Design review of a minibinder for a Bacillota ATPase domain protein

The target is a histidine kinase/HSP90-like ATPase domain-containing protein from Bacillota, possibly a single domain of it. Its largely helical site combines an acidic stretch with a neighbouring hydrophobic patch.

Target sequence: MKRENSESSDVSVFAENASFSEYSDFAAELPLISDYLTTVRLTTGGICAMRGIDVDYTEDIKVCVTEALLVLKRNGFARAKLLFAFSDGKISCRVLGVGKPVLREEKGDGLGEDEISFALLSALVEESRVKRDGETVAEIAFLA

Starting minibinder, 85 residues: MDERERDFLFNREHFTYQARRIRKLLKLARSASSAASSFLREQIFKLIDEYAQFYQSNRSSFSDRERAEAESIFRALFELLAELR

The predicted pose of the binder on its target:
Amino acid sequence: MKRENSESSDVSVFAENASFSEYSDFAAELPLISDYLTTVRLTTGGICAMRGIDVDYTEDIKVCVTEALLVLKRNGFARAKLLFAFSDGKISCRVLGVGKPVLREEKGDGLGEDEISFALLSALVEESRVKRDGETVAEIAFLA
Amino acid sequence: MDERERDFLFNREHFTYQARRIRKLLKLARSASSAASSFLREQIFKLIDEYAQFYQSNRSSFSDRERAEAESIFRALFELLAELR
């Protein structure tokens, strides 16, 4: 989170309010189908290039955006919203599931894969955050 | 060849994404604790197996650069296996 007004007093475990700003400089909404993953990566690349982020770090950010979308798909969302905001030479990214998630009984197969996605996020970007609605992951955000 | 195979064969960005993802996962597995490393390695092997099947099934459609990238990933896997011995 790790958003800014943290005097470290924000270590509570209660449900997160939107600690990343709702403000966005760029927003897109897309179906969570594999056909759009390339489009998302190209869009992310364009945004990173526009902000002067180096090529290697841009590729890591693309991985993070893609992992966030995959997590939301595994959690039953048919659509997601991708929000970028720019501040102090950094990019914040919020990826939100849209609509009510529909989970199937075989959904449990995806829980281990979500942990892989979270591990990648924590390794590749400075801060990351996961918000849940009940047991369903409904938002993933990170600061690059 | 049906439309899904054709679309898949021409999706170079997706292939590159998988290669980069696997390399990052391999680095995580090398640095993880014993229990976490064992779980990650199992998932990585599943992903490598899928990646190898995709590569072999579509090898003639890839450029020399794409083939070199796939073989670099396979080398990294073999180096991980050798390190674990």

At the start, Tyr17, Arg20, Arg21 and Lys24 on the binder's first helix faced the acidic stretch, the target's Asp56 to Glu67. Binder Leu25, Leu28 and second-helix Gln43 covered the patch around target Ile116 and Leu120. All structures, and all gains, losses or neutral effects, were estimated by computation rather than measured. Each design carried swaps in the binder and was compared with the reference, the best design up to that point.

His14Phe + Tyr17Asp + Arg20Gln + Leu25His was predicted to weaken binding greatly. Binder Tyr17 had rested against target Arg41, Val63 and Thr66 and hydrogen-bonded to Glu67, while binder Arg20 had formed salt bridges with target Asp56 and Asp60. The variant could not be placed reliably, plausibly because it lost these contacts and brought negative charge to an acidic surface.

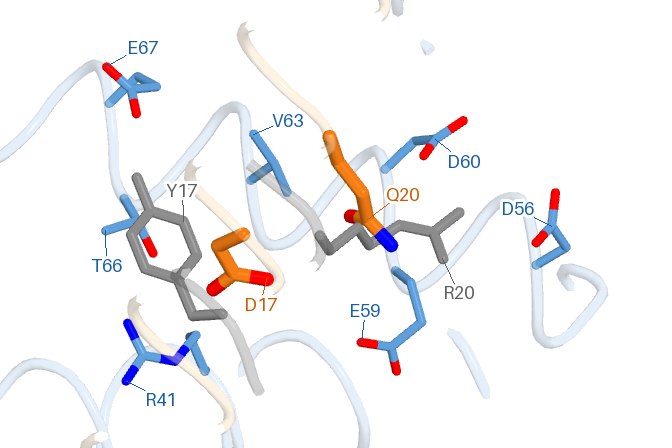
Tyr17Asp and Arg20Gln near target Asp56, Asp60 and Glu67, with old side chains gray, new ones orange and target residues blue. Here and below, any dashes link polar atoms that lie close in one sampled model; the description keeps to bonds found in a majority of the models.

With Glu13Leu + Tyr17Phe + Arg20Met + Leu40Phe, predicted binding was weaker. The swaps removed the hydroxyl that bonded to target Glu67 and the charge that paired with target Asp56 and Asp60. No dependable pose emerged, but hydrophobic replacements probably served these carboxylates poorly.

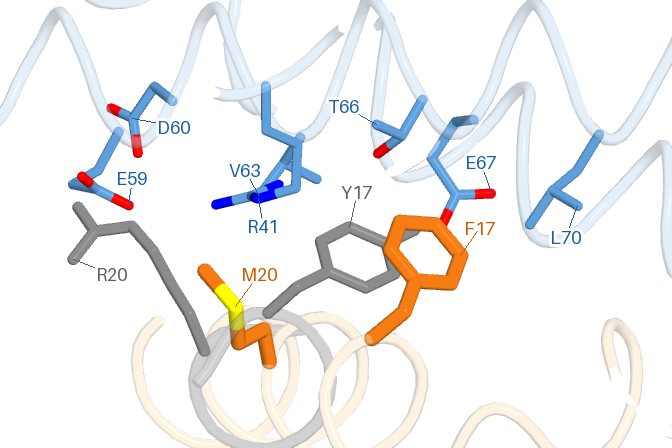
Tyr17Phe and Arg20Met beside target Asp60, Val63 and Glu67.

Phe10His + Phe39Trp + Gln43Lys was predicted to boost binding and became the reference. On the first helix, His10 hydrogen-bonded to target Thr38, where phenylalanine had made no lasting contact. On the second, Trp39 reached target Ile116, and Lys43 kept glutamine's contact with it. The binder also shifted, so no single swap could be credited.

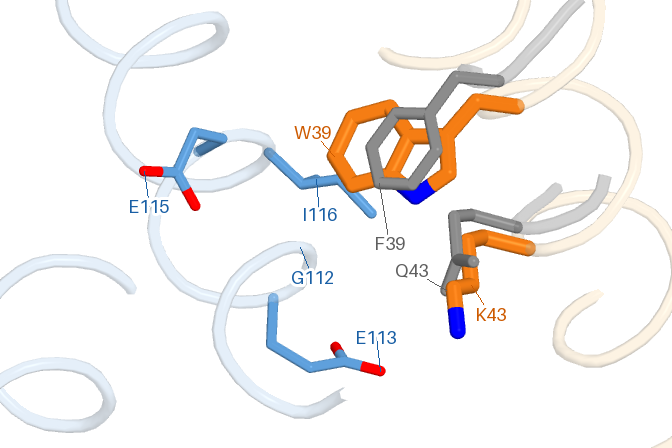
Gln43Lys and Phe39Trp near target Glu113, Glu115 and Ile116.

Tyr17Phe + Arg21Glu + Leu25Ile + Trp39Leu made predicted binding much weaker, leaving the pose uncertain. Binder Tyr17 and Arg21 had both engaged target Glu67. Removing one partner's hydroxyl and reversing the other's charge likely turned attraction into repulsion.

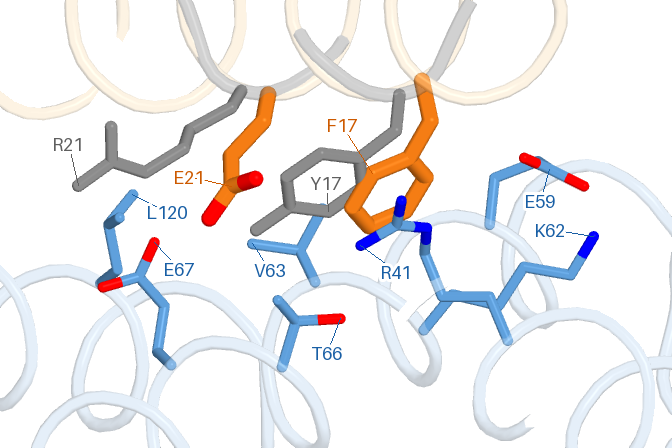
Tyr17Phe and Arg21Glu overlaid on the reference pose, near target Val63 and Glu67.

For Glu13Asp + Trp39Ala, predicted binding was stronger, and both swaps were carried forward. The shorter Asp13 on the first helix kept the hydrogen bond to target Thr38 and the salt bridge to target Arg41. Binder Ala39 gave up the contact with target Ile116, suggesting that tryptophan was dispensable, while binder Arg20 regained an earlier contact with target Val63.

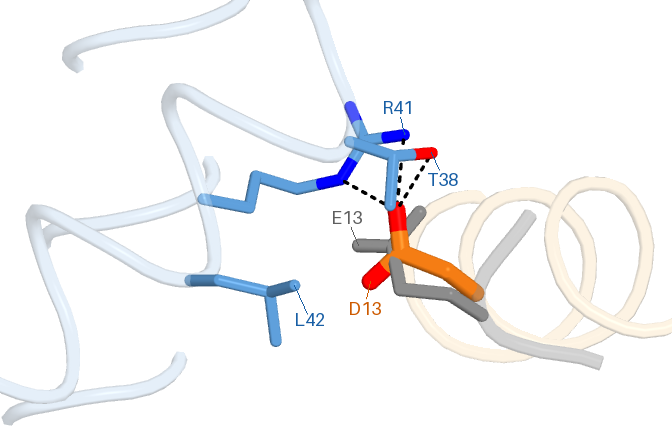
Glu13Asp beside target Thr38, Arg41 and Leu42.

Arg20Tyr + Arg21Glu + Ala39Arg was predicted to diminish binding sharply. The two original arginines had paired with target Asp56, Asp60 and Glu67. Losing both charges and adding an acid may explain why no convincing complex formed.

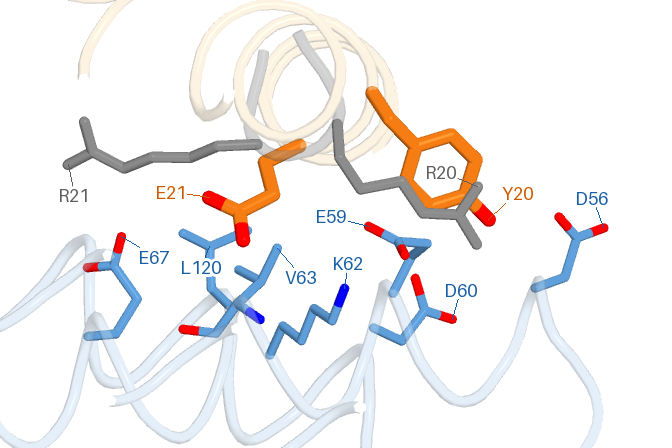
Arg20Tyr and Arg21Glu overlaid on the reference pose, facing target Asp56, Asp60 and Glu67.

His14Leu + Lys24His + Ser33Asn + Ser57Ala was predicted to strengthen binding, making it the new reference. His24 replaced lysine's salt bridge to target Asp60 with a hydrogen bond and stayed against target Leu124. Binder position 14 still only grazed target Arg41, and positions 33 and 57 made no persistent contact. Elsewhere, binder Leu47 gained contact with target Ile116, which may have helped, though binder Lys43 lost a salt bridge to target Glu113.

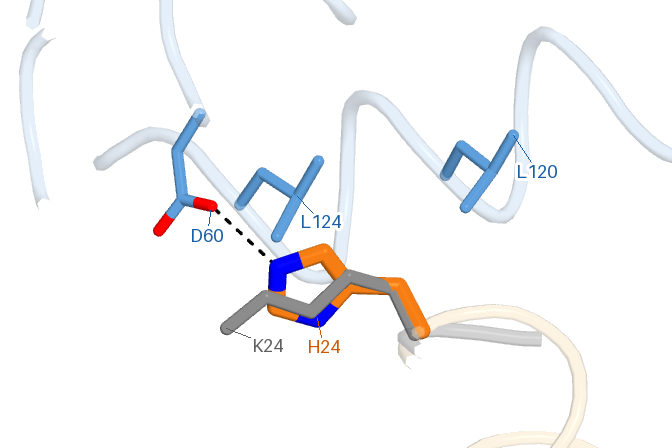
Lys24His among target Asp60, Leu120 and Leu124.

Predicted binding was weaker after His24Asn + Arg30Gln + Leu40Tyr + Leu47Ile. Asn24 preserved histidine's contacts, and Tyr40 on the second helix extended beyond target Ile116 to Leu111 and Ala119. Binder Ile47, however, no longer reached target Ile116, perhaps because isoleucine branches closer to the backbone.

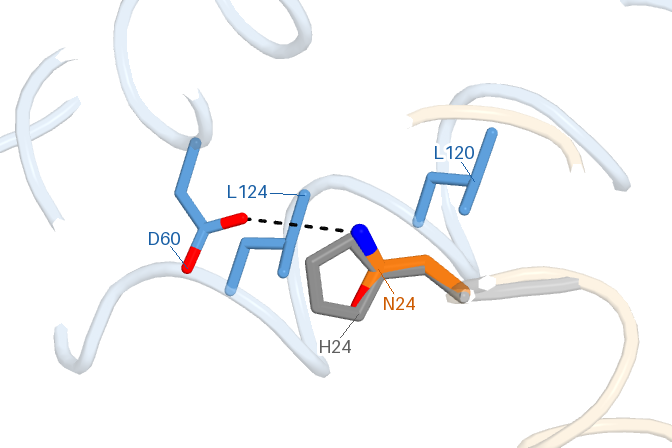
His24Asn among target Asp60, Leu120 and Leu124.

Asp13Ala + Arg20Gln + Arg21Gly + Lys43Glu was predicted to weaken binding severely. The replaced residues had formed salt bridges with target Arg41, Asp56, Asp60, Glu67 and Glu115. Their loss probably accounted for the lack of a settled pose, and glycine may also have loosened the first helix.

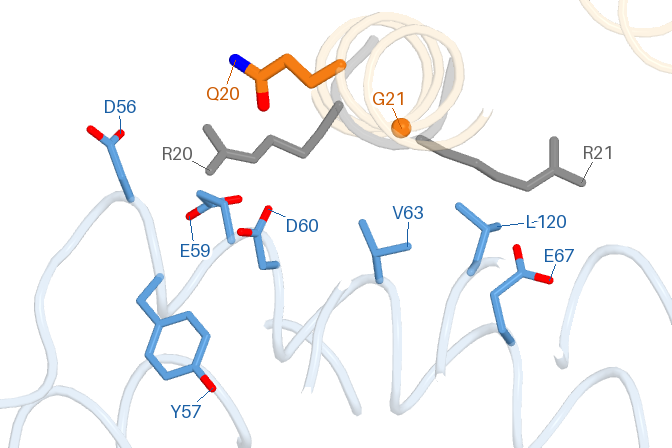
Arg20Gln and Arg21Gly overlaid on the reference pose, near target Asp56, Asp60 and Glu67.

Glu5Phe + His10Trp + Leu81Gly gave weaker predicted binding. Trp10 lay against target Thr38 without histidine's hydrogen bond, and binder Leu47 lost touch with target Ile116. Positions 5 and 81 were outside the interface, although glycine could have destabilized the binder's third helix.

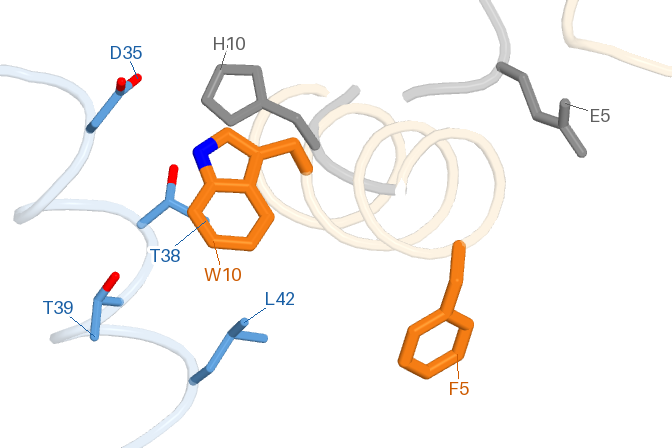
His10Trp and Glu5Phe, shown with target Asp35, Thr38 and Leu42.

With His10Trp + Ser37Ala + Asp64Glu, predicted binding was far weaker. None of the new side chains held a target contact, the binder shifted, and its Asp13 lost packing against target Thr38 and Arg41. Both Trp10 designs thus lacked histidine's hydrogen bond, suggesting that the smaller ring fitted better, though neither isolated the swap.

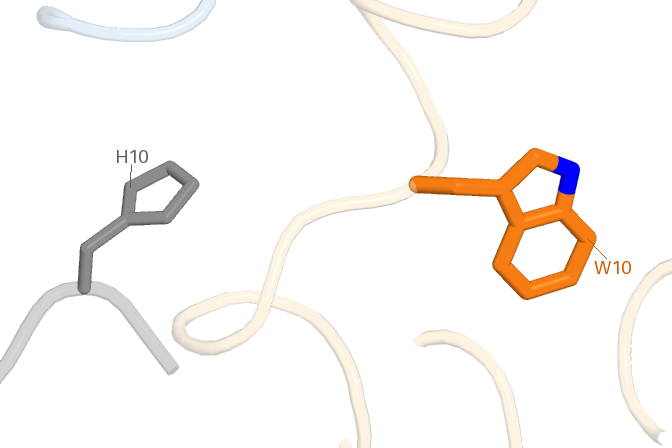
His10Trp, with the reference binder laid onto the new pose.

Asn11Ser + Ala76Arg was predicted to diminish binding. Neither position, on the first and third helices respectively, engaged the target before or after. Binder His10 lost its bond to target Thr38 and binder Leu47 its contact with target Ile116, for no evident reason.

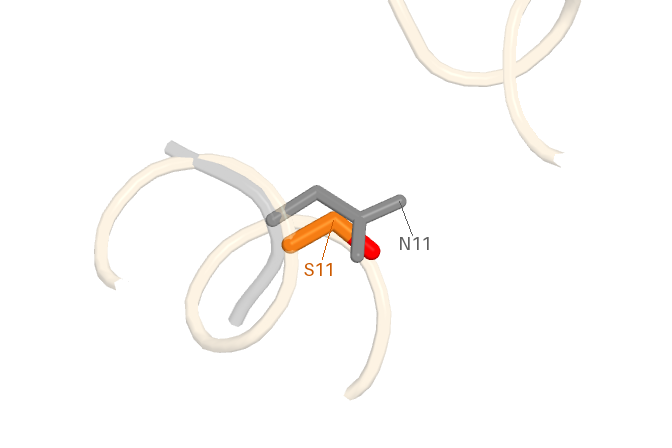
Asn11Ser on the binder.

Predicted binding was much weaker for Asp13Arg + Arg21Ile + Leu28Met + Ile44Gln, and its placement was unresolved. Arg13 would put a positive charge beside target Arg41, formerly aspartate's partner, while Ile21 could not form the salt bridge to target Glu67. Either could have contributed.

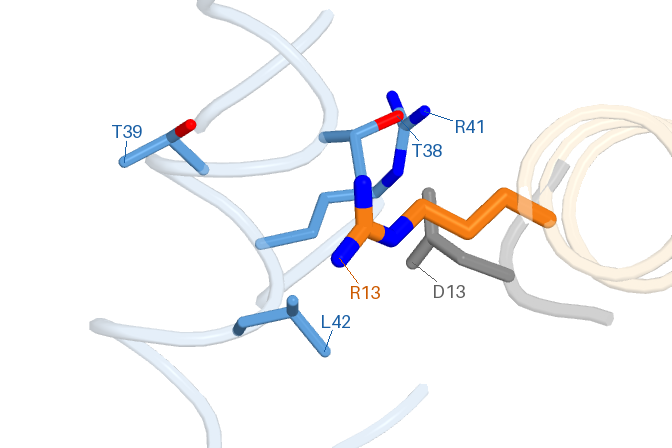
Asp13Arg overlaid on the reference pose, beside target Thr38 and Arg41.

Arg4Glu + Glu5Phe was predicted to weaken binding. Both positions lay early in the first helix, without steady target contacts. Binder Lys43 recovered its salt bridge to target Glu113 as binder Leu47 left target Ile116, but the contacts did not reveal how the swaps acted.

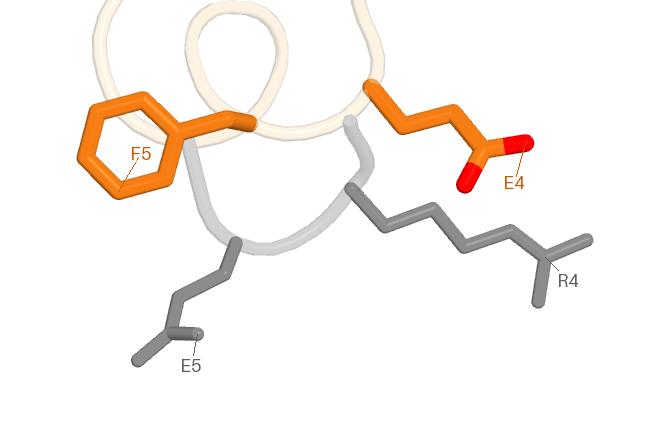
Arg4Glu and Glu5Phe, with the reference binder laid onto the new pose.

Tyr17Arg + Leu25Val + Leu40His was predicted to diminish binding greatly. The tyrosine had covered target Val63 and Thr66, and the leucines had met target Leu120 and Ile116 respectively. No reliable pose remained, possibly because smaller or more polar side chains eroded packing in both regions.

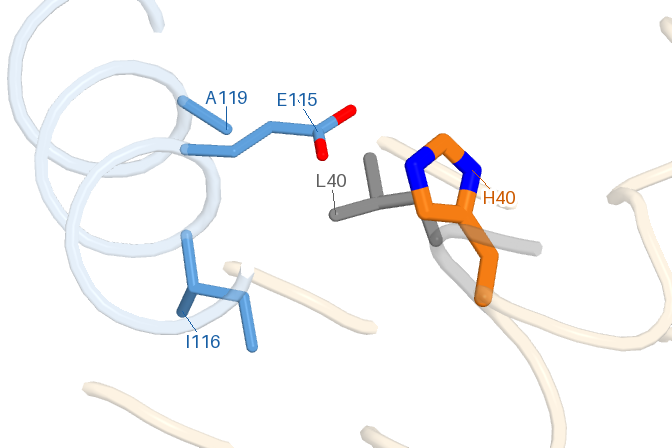
Leu40His overlaid on the reference pose, near target Glu115, Ile116 and Ala119.

Leu14Asp + Arg20Asn left predicted binding far weaker. Asp14 gained a salt bridge to target Arg41 and a hydrogen bond to target Thr38, but binder His10 and Asp13 lost their bonds to that threonine. Asn20 hydrogen-bonded to target Asp60 and the Glu59 backbone, apparently a poor substitute for arginine's salt bridges.

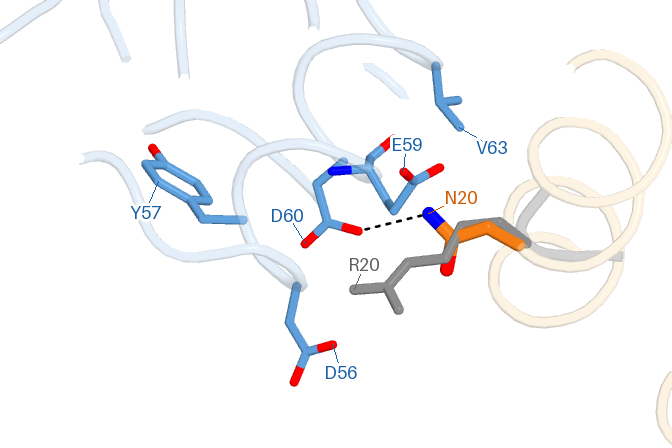
Arg20Asn facing target Asp56, Glu59, Asp60 and Val63.

The best design overall carried Phe10His + Glu13Asp + His14Leu + Lys24His + Ser33Asn + Phe39Ala + Gln43Lys + Ser57Ala, and its predicted binding was much stronger than that of the start.

Final sequence: MDERERDFLHNRDLFTYQARRIRHLLKLARSANSAASSALREKIFKLIDEYAQFYQANRSSFSDRERAEAESIFRALFELLAELR

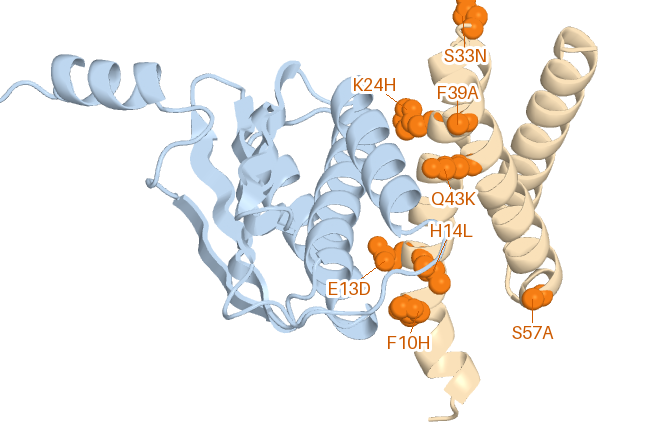
The final complex, with the target pale blue, the binder pale orange and side chains that differ from the start as orange spheres.

On the binder's first helix, the predictions favored His10 and Asp13 as polar partners for target Thr38, with the aspartate also pairing with target Arg41. They favored Tyr17 for its ring against target Val63 and its hydroxyl at Glu67, arginines at 20 and 21 for target Asp56, Asp60 and Glu67, and a hydrogen-bonding residue at 24 for target Asp60. Binder leucines at 25, 28, 40 and 47 covered target Ile116, Ala119 and Leu120, flanked by binder Lys43 and Lys46, which paired with target Glu115 and Asp109.

Because swaps always came in groups, these individual preferences remained inferences. Taken together, the predictions argued against neutral or acidic residues at binder positions 20 and 21, replacing Tyr17, a positive charge at 13, tryptophan at 10, and changes that drew Leu47 away from the target's Ile116.